Target, a bacterial cupin type-2 domain-containing protein: MKEAKVSRKVFCTQLKGSQRFLRLLGDSNKVKGLKAGLVTLKPKESMGEHKTENKEEALIILKGSAMAYFGKNHKLKIPENSFVFIPPETLHNIKNCGSKILQYVYVTAQVVFSKSR
Starting binder, a nanobody: QVQLVESGGGLVQAGGSLRLSCAASGFTISSVNSHWYRQAPGKEREWVAAIYRYDGSTHYADSVKGRFTISRDNAKNTVYLQMNSLKPEDTAVYYCNVNRLDGDYDFEEYWGQGTQVTVSS

Co-folded model of the target and the binder:
């Protein structure tokens, strides 16, 4: 918002392919605030445990369904065509517990440094 | 310079045990999620077990629960798979896999070359 260094070009990319991980939006696109990618998981696969750190994360489930684990004691089944918000500093793991491929888009945005804990 | 070297595979009779090792170099094993996968002849590679970076929690495929144990020795920079009560259907090439994913979705993944496990009836 304060800076003028953002991309001024609109672009469109079809979400195709079977790569486990495809970055769609990041530093190479001169995009300041967002990162995004496409994740494709075979049955029983997961991205592995990780944290949002200083980011907010949104997921959009395009195909299949996900099981999201938030630490050892919490899980959430997320059907196709769902939107998910994951706050900063959230340990999570997205797993395909179904029988068909799981495909989702992630979008992350950094929370500003002035946030104190 | 990252390497994963599996060892400990071999031929064993049904009901027997083997211990697989995955020695890591070029990074610290406690900084990654570690997995074992296997691939039987004519089948796709399948996930077997995991030990996670942040909480050290262990997870297993249903087909191996109660028989296999994944563990990590940070001093030796090594992940292990203890395989007990082996069955002919456990015959496969076993692969060590590690990954790290951060909040930017910067994803790093490495695979070992595999070690053969053959279980005779």
């Amino acid at each position: 918002m304060k800076e003028a260094k953002v991309s001024r070009k609109v672009f469109c990319t079809q979400l195709k392919g079977s790569q486990r991980f495809l970055r769609l939006l990041g530093d190479s696109n001169k995009v300041k605030g967002l990162k995004a990618g496409l994740v494709t998981l075979k049955p029983k696969e997961s991205m592995g445990e990780h944290k949002t750190e200083n980011k907010e994360e949104a997921l959009i489930i395009l195909k299949g369904s996900a099981m999201a684990y938030f630490g050892k004691n919490h899980k959430l089944k997320i059907p196709e065509n769902s939107f998910v918000f994951i706050p900063p500093e959230t340990l999570h793991n997205i797993k395909n517990c179904g029988s068909k491929i799981l495909q989702y888009v992630y979008v992350t945005a950094q929370v500003v440094f002035s946030k104190s804990r | 310079q990252v390497q994963l070297v599996e060892s400990g595979g071999g031929l064993v009779q049904a009901g027997g045990s083997l211990r697989l090792s995955c020695a890591a170099s070029g990074f610290t094993i406690s900084s990654v999620n570690s997995h074992w996968y296997r691939q039987a002849p004519g089948k796709e590679r399948e996930w077997v077990a995991a030990i996670y970076r942040y909480d050290g929690s262990t997870h297993y495929a249903d087909s191996v629960k109660g028989r296999f144990t994944i563990s990590r020795d940070n001093a030796k920079n090594t992940v292990y798979l203890q395989m007990n009560s082996l069955k002919p259907e456990d015959t496969a090439v076993y692969y060590c896999n590690v990954n790290r994913l951060d909040g930017d979705y910067d994803f790093e993944e490495y695979w070992g070359q595999g070690t053969q496990v053959t279980v005779s009836s």

The cupins are a large protein family named for their barrel-shaped fold. The site on this one combines strands with the loops beside them. It is rich in positive charge, with R20, R23, K35, K42, K44, K51, K55, K72 and K95, but acidic E45, E49, E53 and E57 are scattered among these. F21, Y69, Y104 and Y106 add aromatic surface, and M47, G48 and L91 offer less polar ground.

The starting nanobody meets this site with all three CDRs. In CDR1, the N33 side chain hydrogen-bonds to the backbone of the target's E49. In CDR2, Y52, Y54 and D55 gather around the same glutamate. In CDR3, D104, D106 and E109 form salt bridges with basic target residues, while L101, Y105 and F107 supply bulk. Framework residue E44 pairs with the target's K42.

Numbering runs sequentially along each chain, not by an antibody scheme. All structures and binding outcomes here are computed predictions; none has been measured. Each round tests substitutions on the parent, meaning the best design so far.

## Round 1: Y54N/E109D

What happens when CDR2's Y54 becomes asparagine and CDR3's E109 becomes the shorter aspartate?

Prediction: the double variant is predicted to bind worse than the parent, which stays in place.

In the parent, Y54 lies against the target's E49, H50, K51 and L91, and its backbone hydrogen-bonds to E49. E109 forms a salt bridge with R20. The variant's pose is too uncertain to show what replaces these contacts. Losing the broad tyrosine ring may contribute, but the two changes can't be separated.

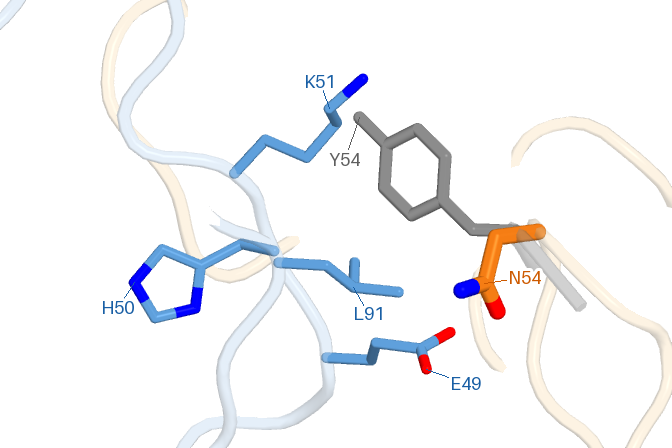
Y54N laid onto the parent's pose, with the old side chain in gray, the new one in orange and target residues E49, H50, K51 and L91 in blue. The close-ups each come from a single predicted structure, whose polar contacts are dashed; only those that persist from model to model count as bonds in the text.

## Round 2: N33S

Can a smaller polar residue, serine, stand in for N33 in CDR1?

Prediction: N33S ranks lower than the parent and is not carried forward.

The asparagine side chain hydrogen-bonds to the backbone of the target's E49. No reliable contacts can be read for the serine. One plausible reason is size: serine is polar too, but shorter, and may not make the same bond.

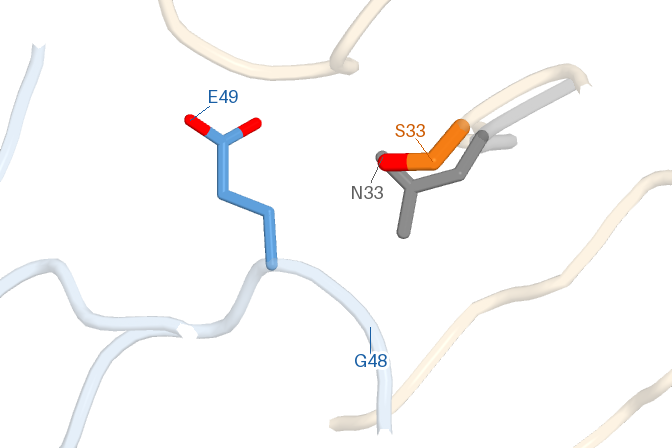
N33S beside target residues G48 and E49.

## Round 3: Y54L/L101S

What if Y54 in CDR2 becomes leucine while L101 in CDR3 becomes serine?

Prediction: this pair is predicted to diminish binding, so the parent is kept.

Y54 covers E49, H50, K51 and L91 on the target, and L101 sits against M47 and H50. The model doesn't place either new side chain with confidence. Serine brings less greasy surface to M47 than leucine does, which may matter, but leucine at 54 changed in the same step and the blame can't be divided.

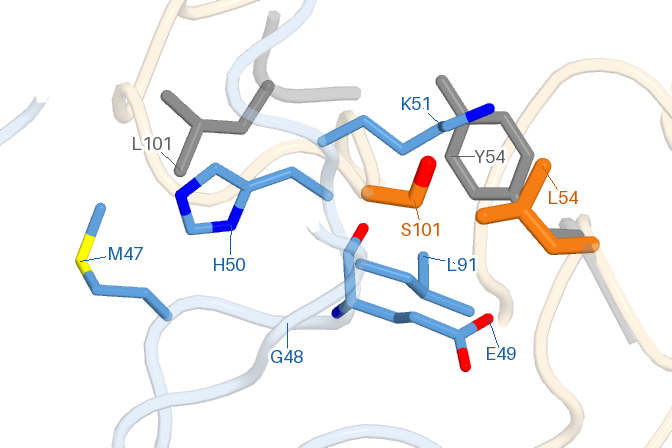
Y54L and L101S laid onto the parent's pose, near target residues M47, G48, E49, H50, K51 and L91.

## Round 4: N33H

Does histidine, a larger ring that can still hydrogen-bond, suit position 33?

Prediction: N33H is predicted to bind more weakly than the parent, which remains the best design.

The contact at stake is again the bond from N33's side chain to the backbone of E49. Histidine's position is not predicted reliably. Its ring is bulkier than asparagine's amide and may fit less well here.

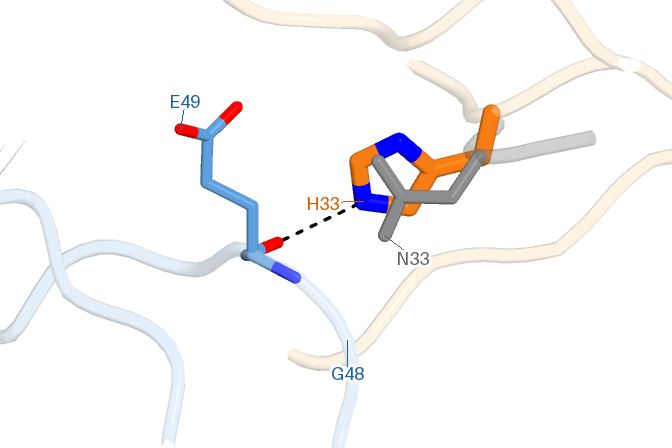
N33H beside target residues G48 and E49.

## Round 5: N33Y

Would tyrosine, larger still and often useful in binders, do better at position 33?

Prediction: N33Y is predicted to bind worse, and the parent stands.

The parent's asparagine reaches the E49 backbone; where the tyrosine goes is unclear from the model. As with histidine, the likeliest explanation is size, since tyrosine has a polar group but needs far more room.

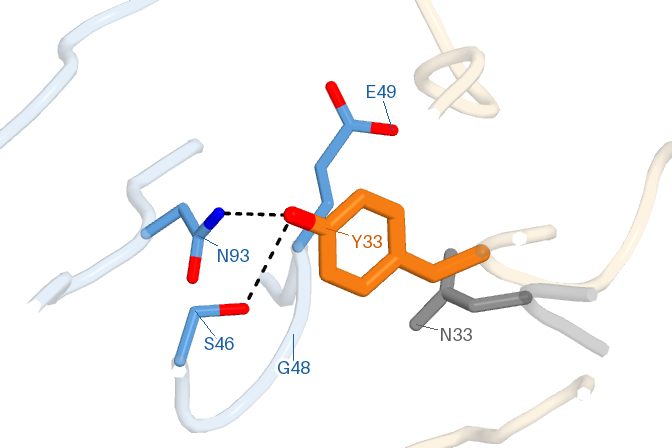
N33Y beside target residues S46, G48, E49 and N93.

## Round 6: F107L

How much does the aromatic ring at CDR3 position 107 matter if leucine takes its place?

Prediction: F107L is predicted to bind about as well as the parent, so nothing is carried forward.

F107 rests against the target's F21 and M47. Leucine keeps no lasting contact with the target, although D104, also in CDR3, gains contact with K55. Perhaps the phenylalanine contributes little here, since losing its contacts costs nothing in the prediction.

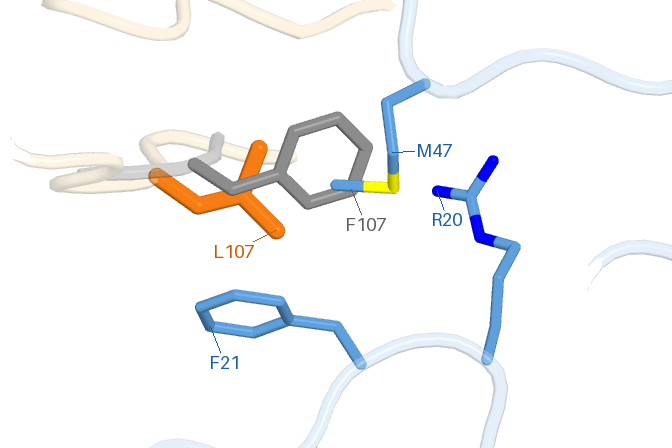
F107L beside target residues R20, F21 and M47.

## Round 7: H35W

H35, in CDR1, has no steady contact with the target. What does a large tryptophan do there?

Prediction: H35W is predicted to bind far better than the parent, and it becomes the new parent.

W35 now lies against the target's M47 and G48, where histidine touched nothing consistently. N99 in CDR3 also gains a side-chain hydrogen bond to the backbone of M47, while Y52 loses one to N93. The probable gain is the broad, largely nonpolar surface that tryptophan sets against M47.

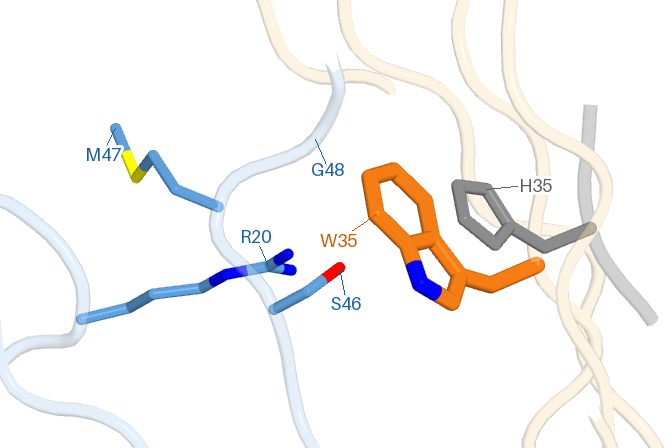
H35W beside target residues R20, S46, M47 and G48.

## Round 8: N33S

With W35 now beside it, can position 33 accept serine?

Prediction: N33S is predicted to bind far worse, so N33 stays.

In this parent, N33 touches G48 as well as bonding to the E49 backbone. Serine keeps only a marginal contact with E49. W35 picks up S46, but CDR3's Y105 loses its contact with F21 and its backbone hydrogen bond to R23. The shorter side chain probably gives up the bond to E49, and the losses reach beyond it.

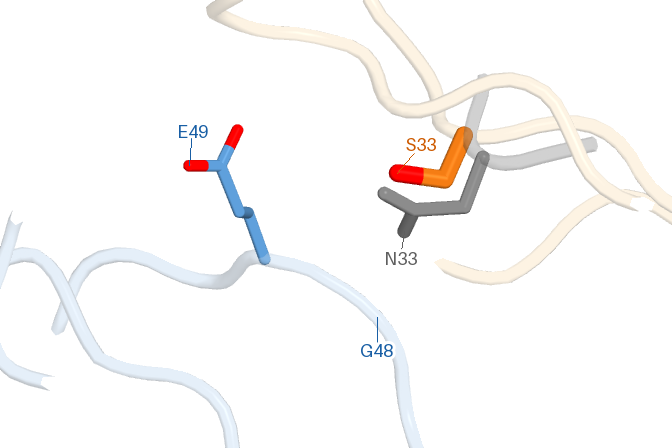
N33S in the W35 background, beside target residues G48 and E49.

## Round 9: W35H/Y54S

What if W35 returns to histidine and Y54 in CDR2 shrinks to serine?

Prediction: the pair is predicted to bind far more weakly than the parent, and neither change is kept.

The parent's W35 covers M47 and G48, and its Y54 covers E49, H50, K51 and L91. Neither replacement has a dependable pose. Both substitutions remove aromatic surface, a reasonable explanation for the drop, though the share owed to each is unknown.

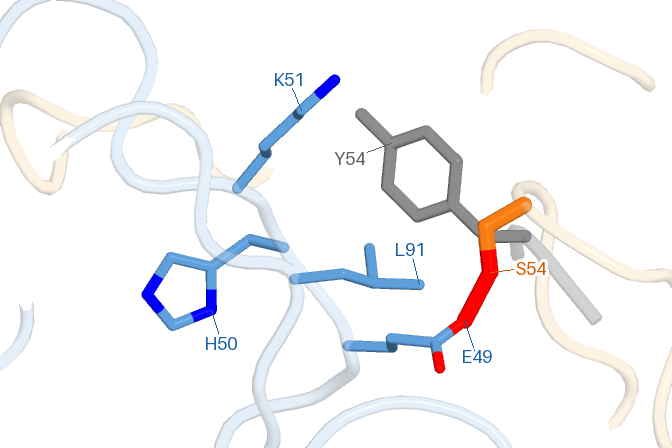
Y54S beside target residues E49, H50, K51 and L91.

## Round 10: D55T

D55 sits in CDR2. What changes when this acidic residue becomes threonine, which is polar but uncharged?

Prediction: D55T is predicted to boost binding by a large margin and becomes the new parent.

D55 puts a negative charge close to the target's own acidic E49. Threonine keeps the backbone hydrogen bond to E49, adds one from its side chain, and touches G71 as well as K72. Relief of the repulsion between two like charges is the likely reason.

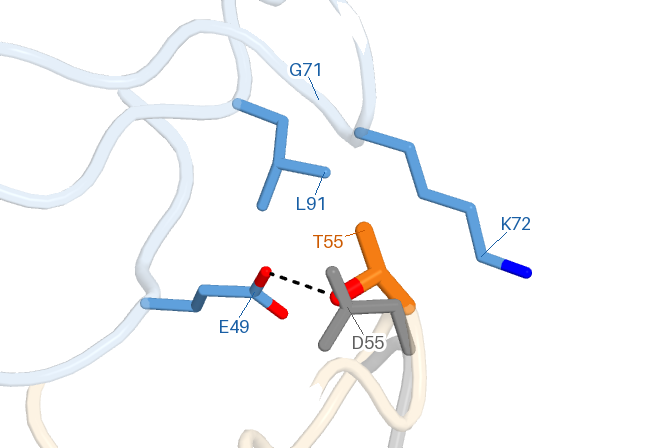
D55T beside target residues E49, G71, K72 and L91.

## Round 11: N33S

Now that T55 is in place, does serine at position 33 fare differently?

Prediction: N33S is predicted to bind worse than the parent and is dropped.

Serine makes only slight contact with G48 and E49, and the side-chain bond to the E49 backbone is gone. Y105 also loses a hydrogen bond to H50. The loss again fits a side chain too short for the job.

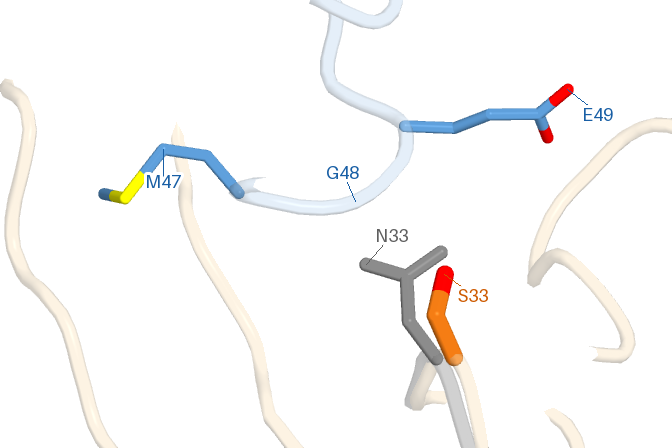
N33S in the T55 background, beside target residues M47, G48 and E49.

## Round 12: N97S

N97 lies early in CDR3, at the edge of the contact area. Does trimming it to serine matter?

Prediction: N97S is predicted to leave binding essentially unchanged, and the parent is retained.

N97 only grazes the target's R20, and serine has no steady contact at all. Framework residue Y37 gains a hydrogen bond to R20, while Y105 loses one to H50. A residue that touches so little probably has little to lose.

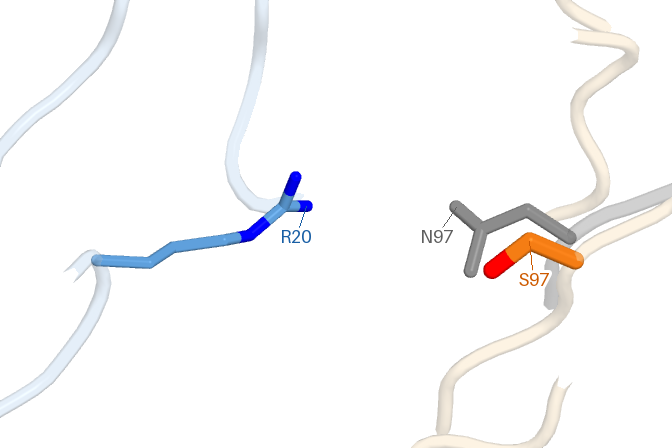
N97S beside target residue R20.

## Round 13: L101I/F107V

What if two greasy CDR3 residues change together, L101 to isoleucine and F107 to the smaller valine?

Prediction: the double variant ranks higher than the parent and replaces it.

I101 keeps the contacts with M47 and H50. V107 still touches F21 but leaves M47. Elsewhere, N33 gains contact with E49, W35 gains a hydrogen bond to S46, and W47 reaches K95; against that, E109 loses its salt bridge with R20 and G103 its backbone bond to K51. With gains and losses this mixed, the contacts don't settle why the pair does better, or which change is responsible.

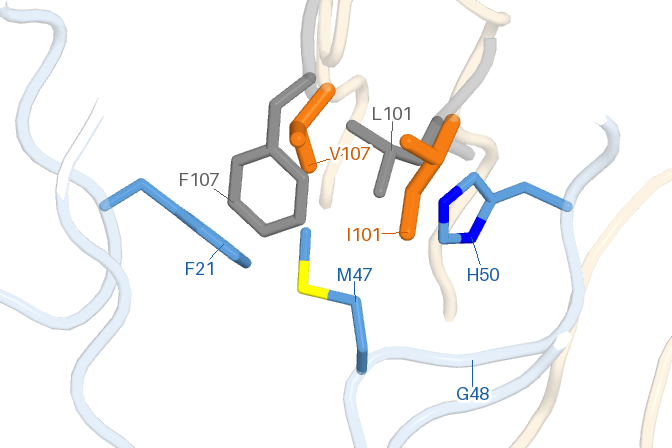
L101I and F107V beside target residues F21, M47, G48 and H50.

## Round 14: D106K

D106 in CDR3 is acidic. What if its charge is reversed with lysine?

Prediction: D106K is predicted to bind about as tightly as the parent, which is kept.

D106 forms a salt bridge with the target's R23. Lysine, positive like R23, has only a faint contact with it. Y37 gains a hydrogen bond to E45 and W47 loses K95. A penalty would seem natural, and the contacts don't explain its absence; this salt bridge may simply add little.

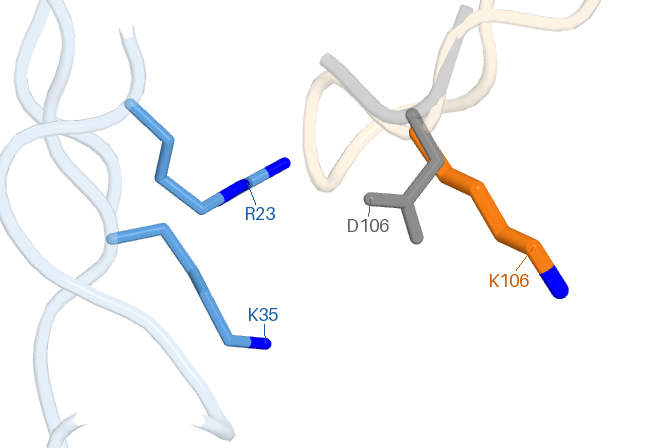
D106K beside target residues R23 and K35.

## Round 15: T55F/D104P

Can CDR2 take a large aromatic at 55 while CDR3's D104 becomes proline?

Prediction: the pair is predicted to bind far worse, and the parent remains.

F55 keeps the backbone bond to E49 and gains L91, but loses threonine's side-chain hydrogen bond. At 104, the salt bridges with K35 and K55 disappear, as does the backbone bond to R23. Uncharged proline can't replace aspartate's pairing with two lysines, a likely part of the loss, though F55 may share in it.

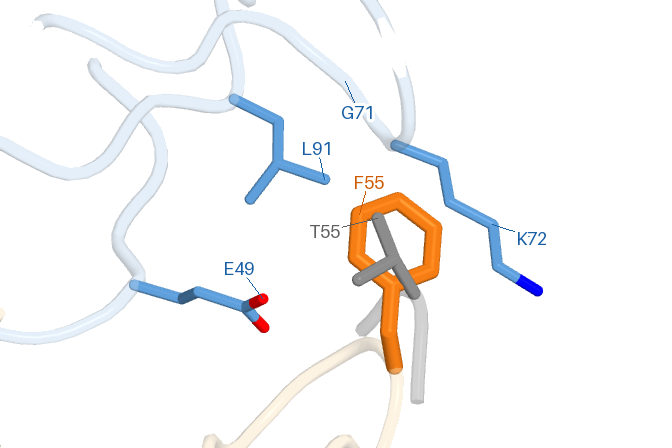
T55F beside target residues E49, G71, K72 and L91.

## Round 16: Y54I/D106W

What do isoleucine at CDR2 position 54 and tryptophan at CDR3 position 106 do together?

Prediction: this combination is predicted to diminish binding greatly, so neither change is adopted.

I54 still touches E49, H50 and L91, but the backbone hydrogen bond to E49 and the contact with K51 are gone. W106 lies against R23 without the former salt bridge. Other contacts shift too: W35 loses its bond to S46. Isoleucine offers less surface than tyrosine, which may be part of the story, but the effects of the two changes remain tangled.

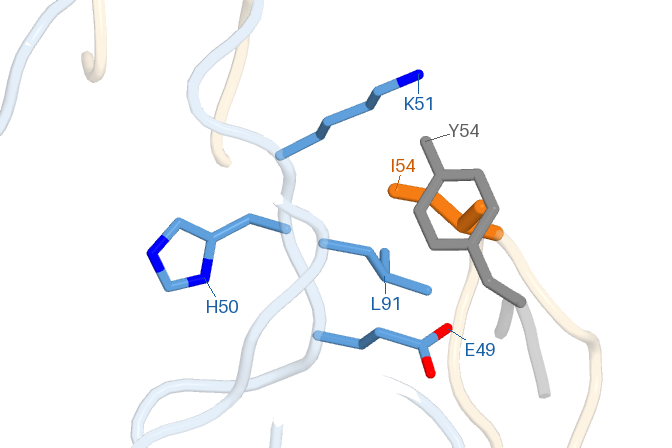
Y54I beside target residues E49, H50, K51 and L91.

## Round 17: N33L

Position 33 has been tried with polar residues. What about leucine, which is close to asparagine in size but nonpolar?

Prediction: N33L is predicted to bind far more weakly than the parent, and asparagine stays.

N33 touches G48 and E49 and bonds to the E49 backbone. The model can't settle on a position for leucine. Its side chain can't hydrogen-bond, which probably explains much of the loss.

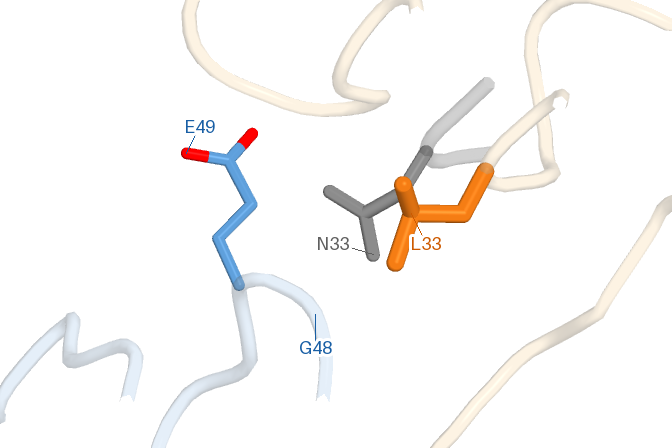
N33L beside target residues G48 and E49.

## Round 18: G103N

G103 in CDR3 has no side chain to offer. Does asparagine help?

Prediction: G103N is predicted to bind about the same as the parent, so glycine is kept.

Glycine's backbone hydrogen-bonds to the target's E53. N103 reaches further, touching T52, E53 and K55 and hydrogen-bonding to E53 and N54. The added contacts bring no predicted gain, and nothing in them says why.

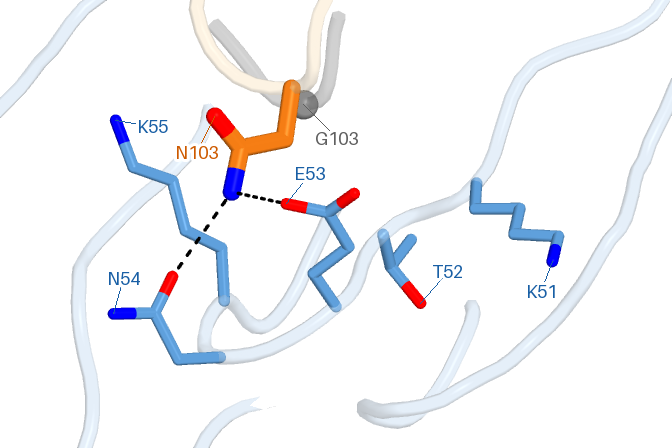
G103N beside target residues K51, T52, E53, N54 and K55.

## The best design

The overall best is the parent that emerged from round 13. It carries H35W, D55T, L101I and F107V, and is predicted to bind far better than the starting nanobody, through an interface the model places with confidence.

Best design: QVQLVESGGGLVQAGGSLRLSCAASGFTISSVNSWWYRQAPGKEREWVAAIYRYTGSTHYADSVKGRFTISRDNAKNTVYLQMNSLKPEDTAVYYCNVNRIDGDYDVEEYWGQGTQVTVSS

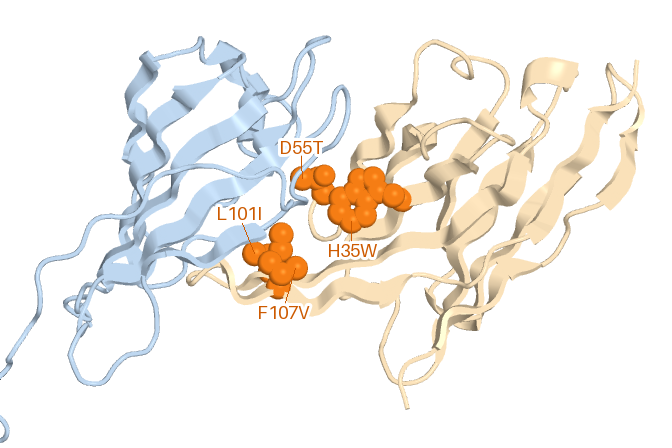
The whole complex, with the target in pale blue, the binder in pale orange and the side chains that differ from the start as orange spheres.

## What this target wants from a binder

The predictions favor building around the target's M47 to E49 stretch. Position 33 gives the clearest lesson: keep asparagine, whose side chain bonds to the E49 backbone. Serine, histidine, tyrosine and leucine are all predicted to do worse, so neither polarity nor size alone seems to be enough.

At position 35, they favor a broad aromatic. Tryptophan covers M47 and G48, and its arrival alone brings a large predicted gain.

At position 55, a small, uncharged polar residue looks best. Threonine bonds to E49, while aspartate puts like charge beside it. Phenylalanine did badly only alongside D104P, so its own effect is unknown.

Tyrosine is the safer choice at 54. Asparagine, leucine, serine and isoleucine all came with predicted losses, but always with a second substitution. Aspartate at 104 also looks worth keeping for its pairing with K35 and K55, with the same caution.

Positions 101 and 107 accept aliphatic residues: isoleucine and valine improve the prediction as a pair, and leucine at 107 is neutral in the original background. Positions 97, 103 and 106 tolerate the single changes tried, so they look like poor places to seek large gains.

Above all, avoid placing negative charge against E49 or giving up the asparagine at 33, and don't assume that an extra contact means tighter predicted binding.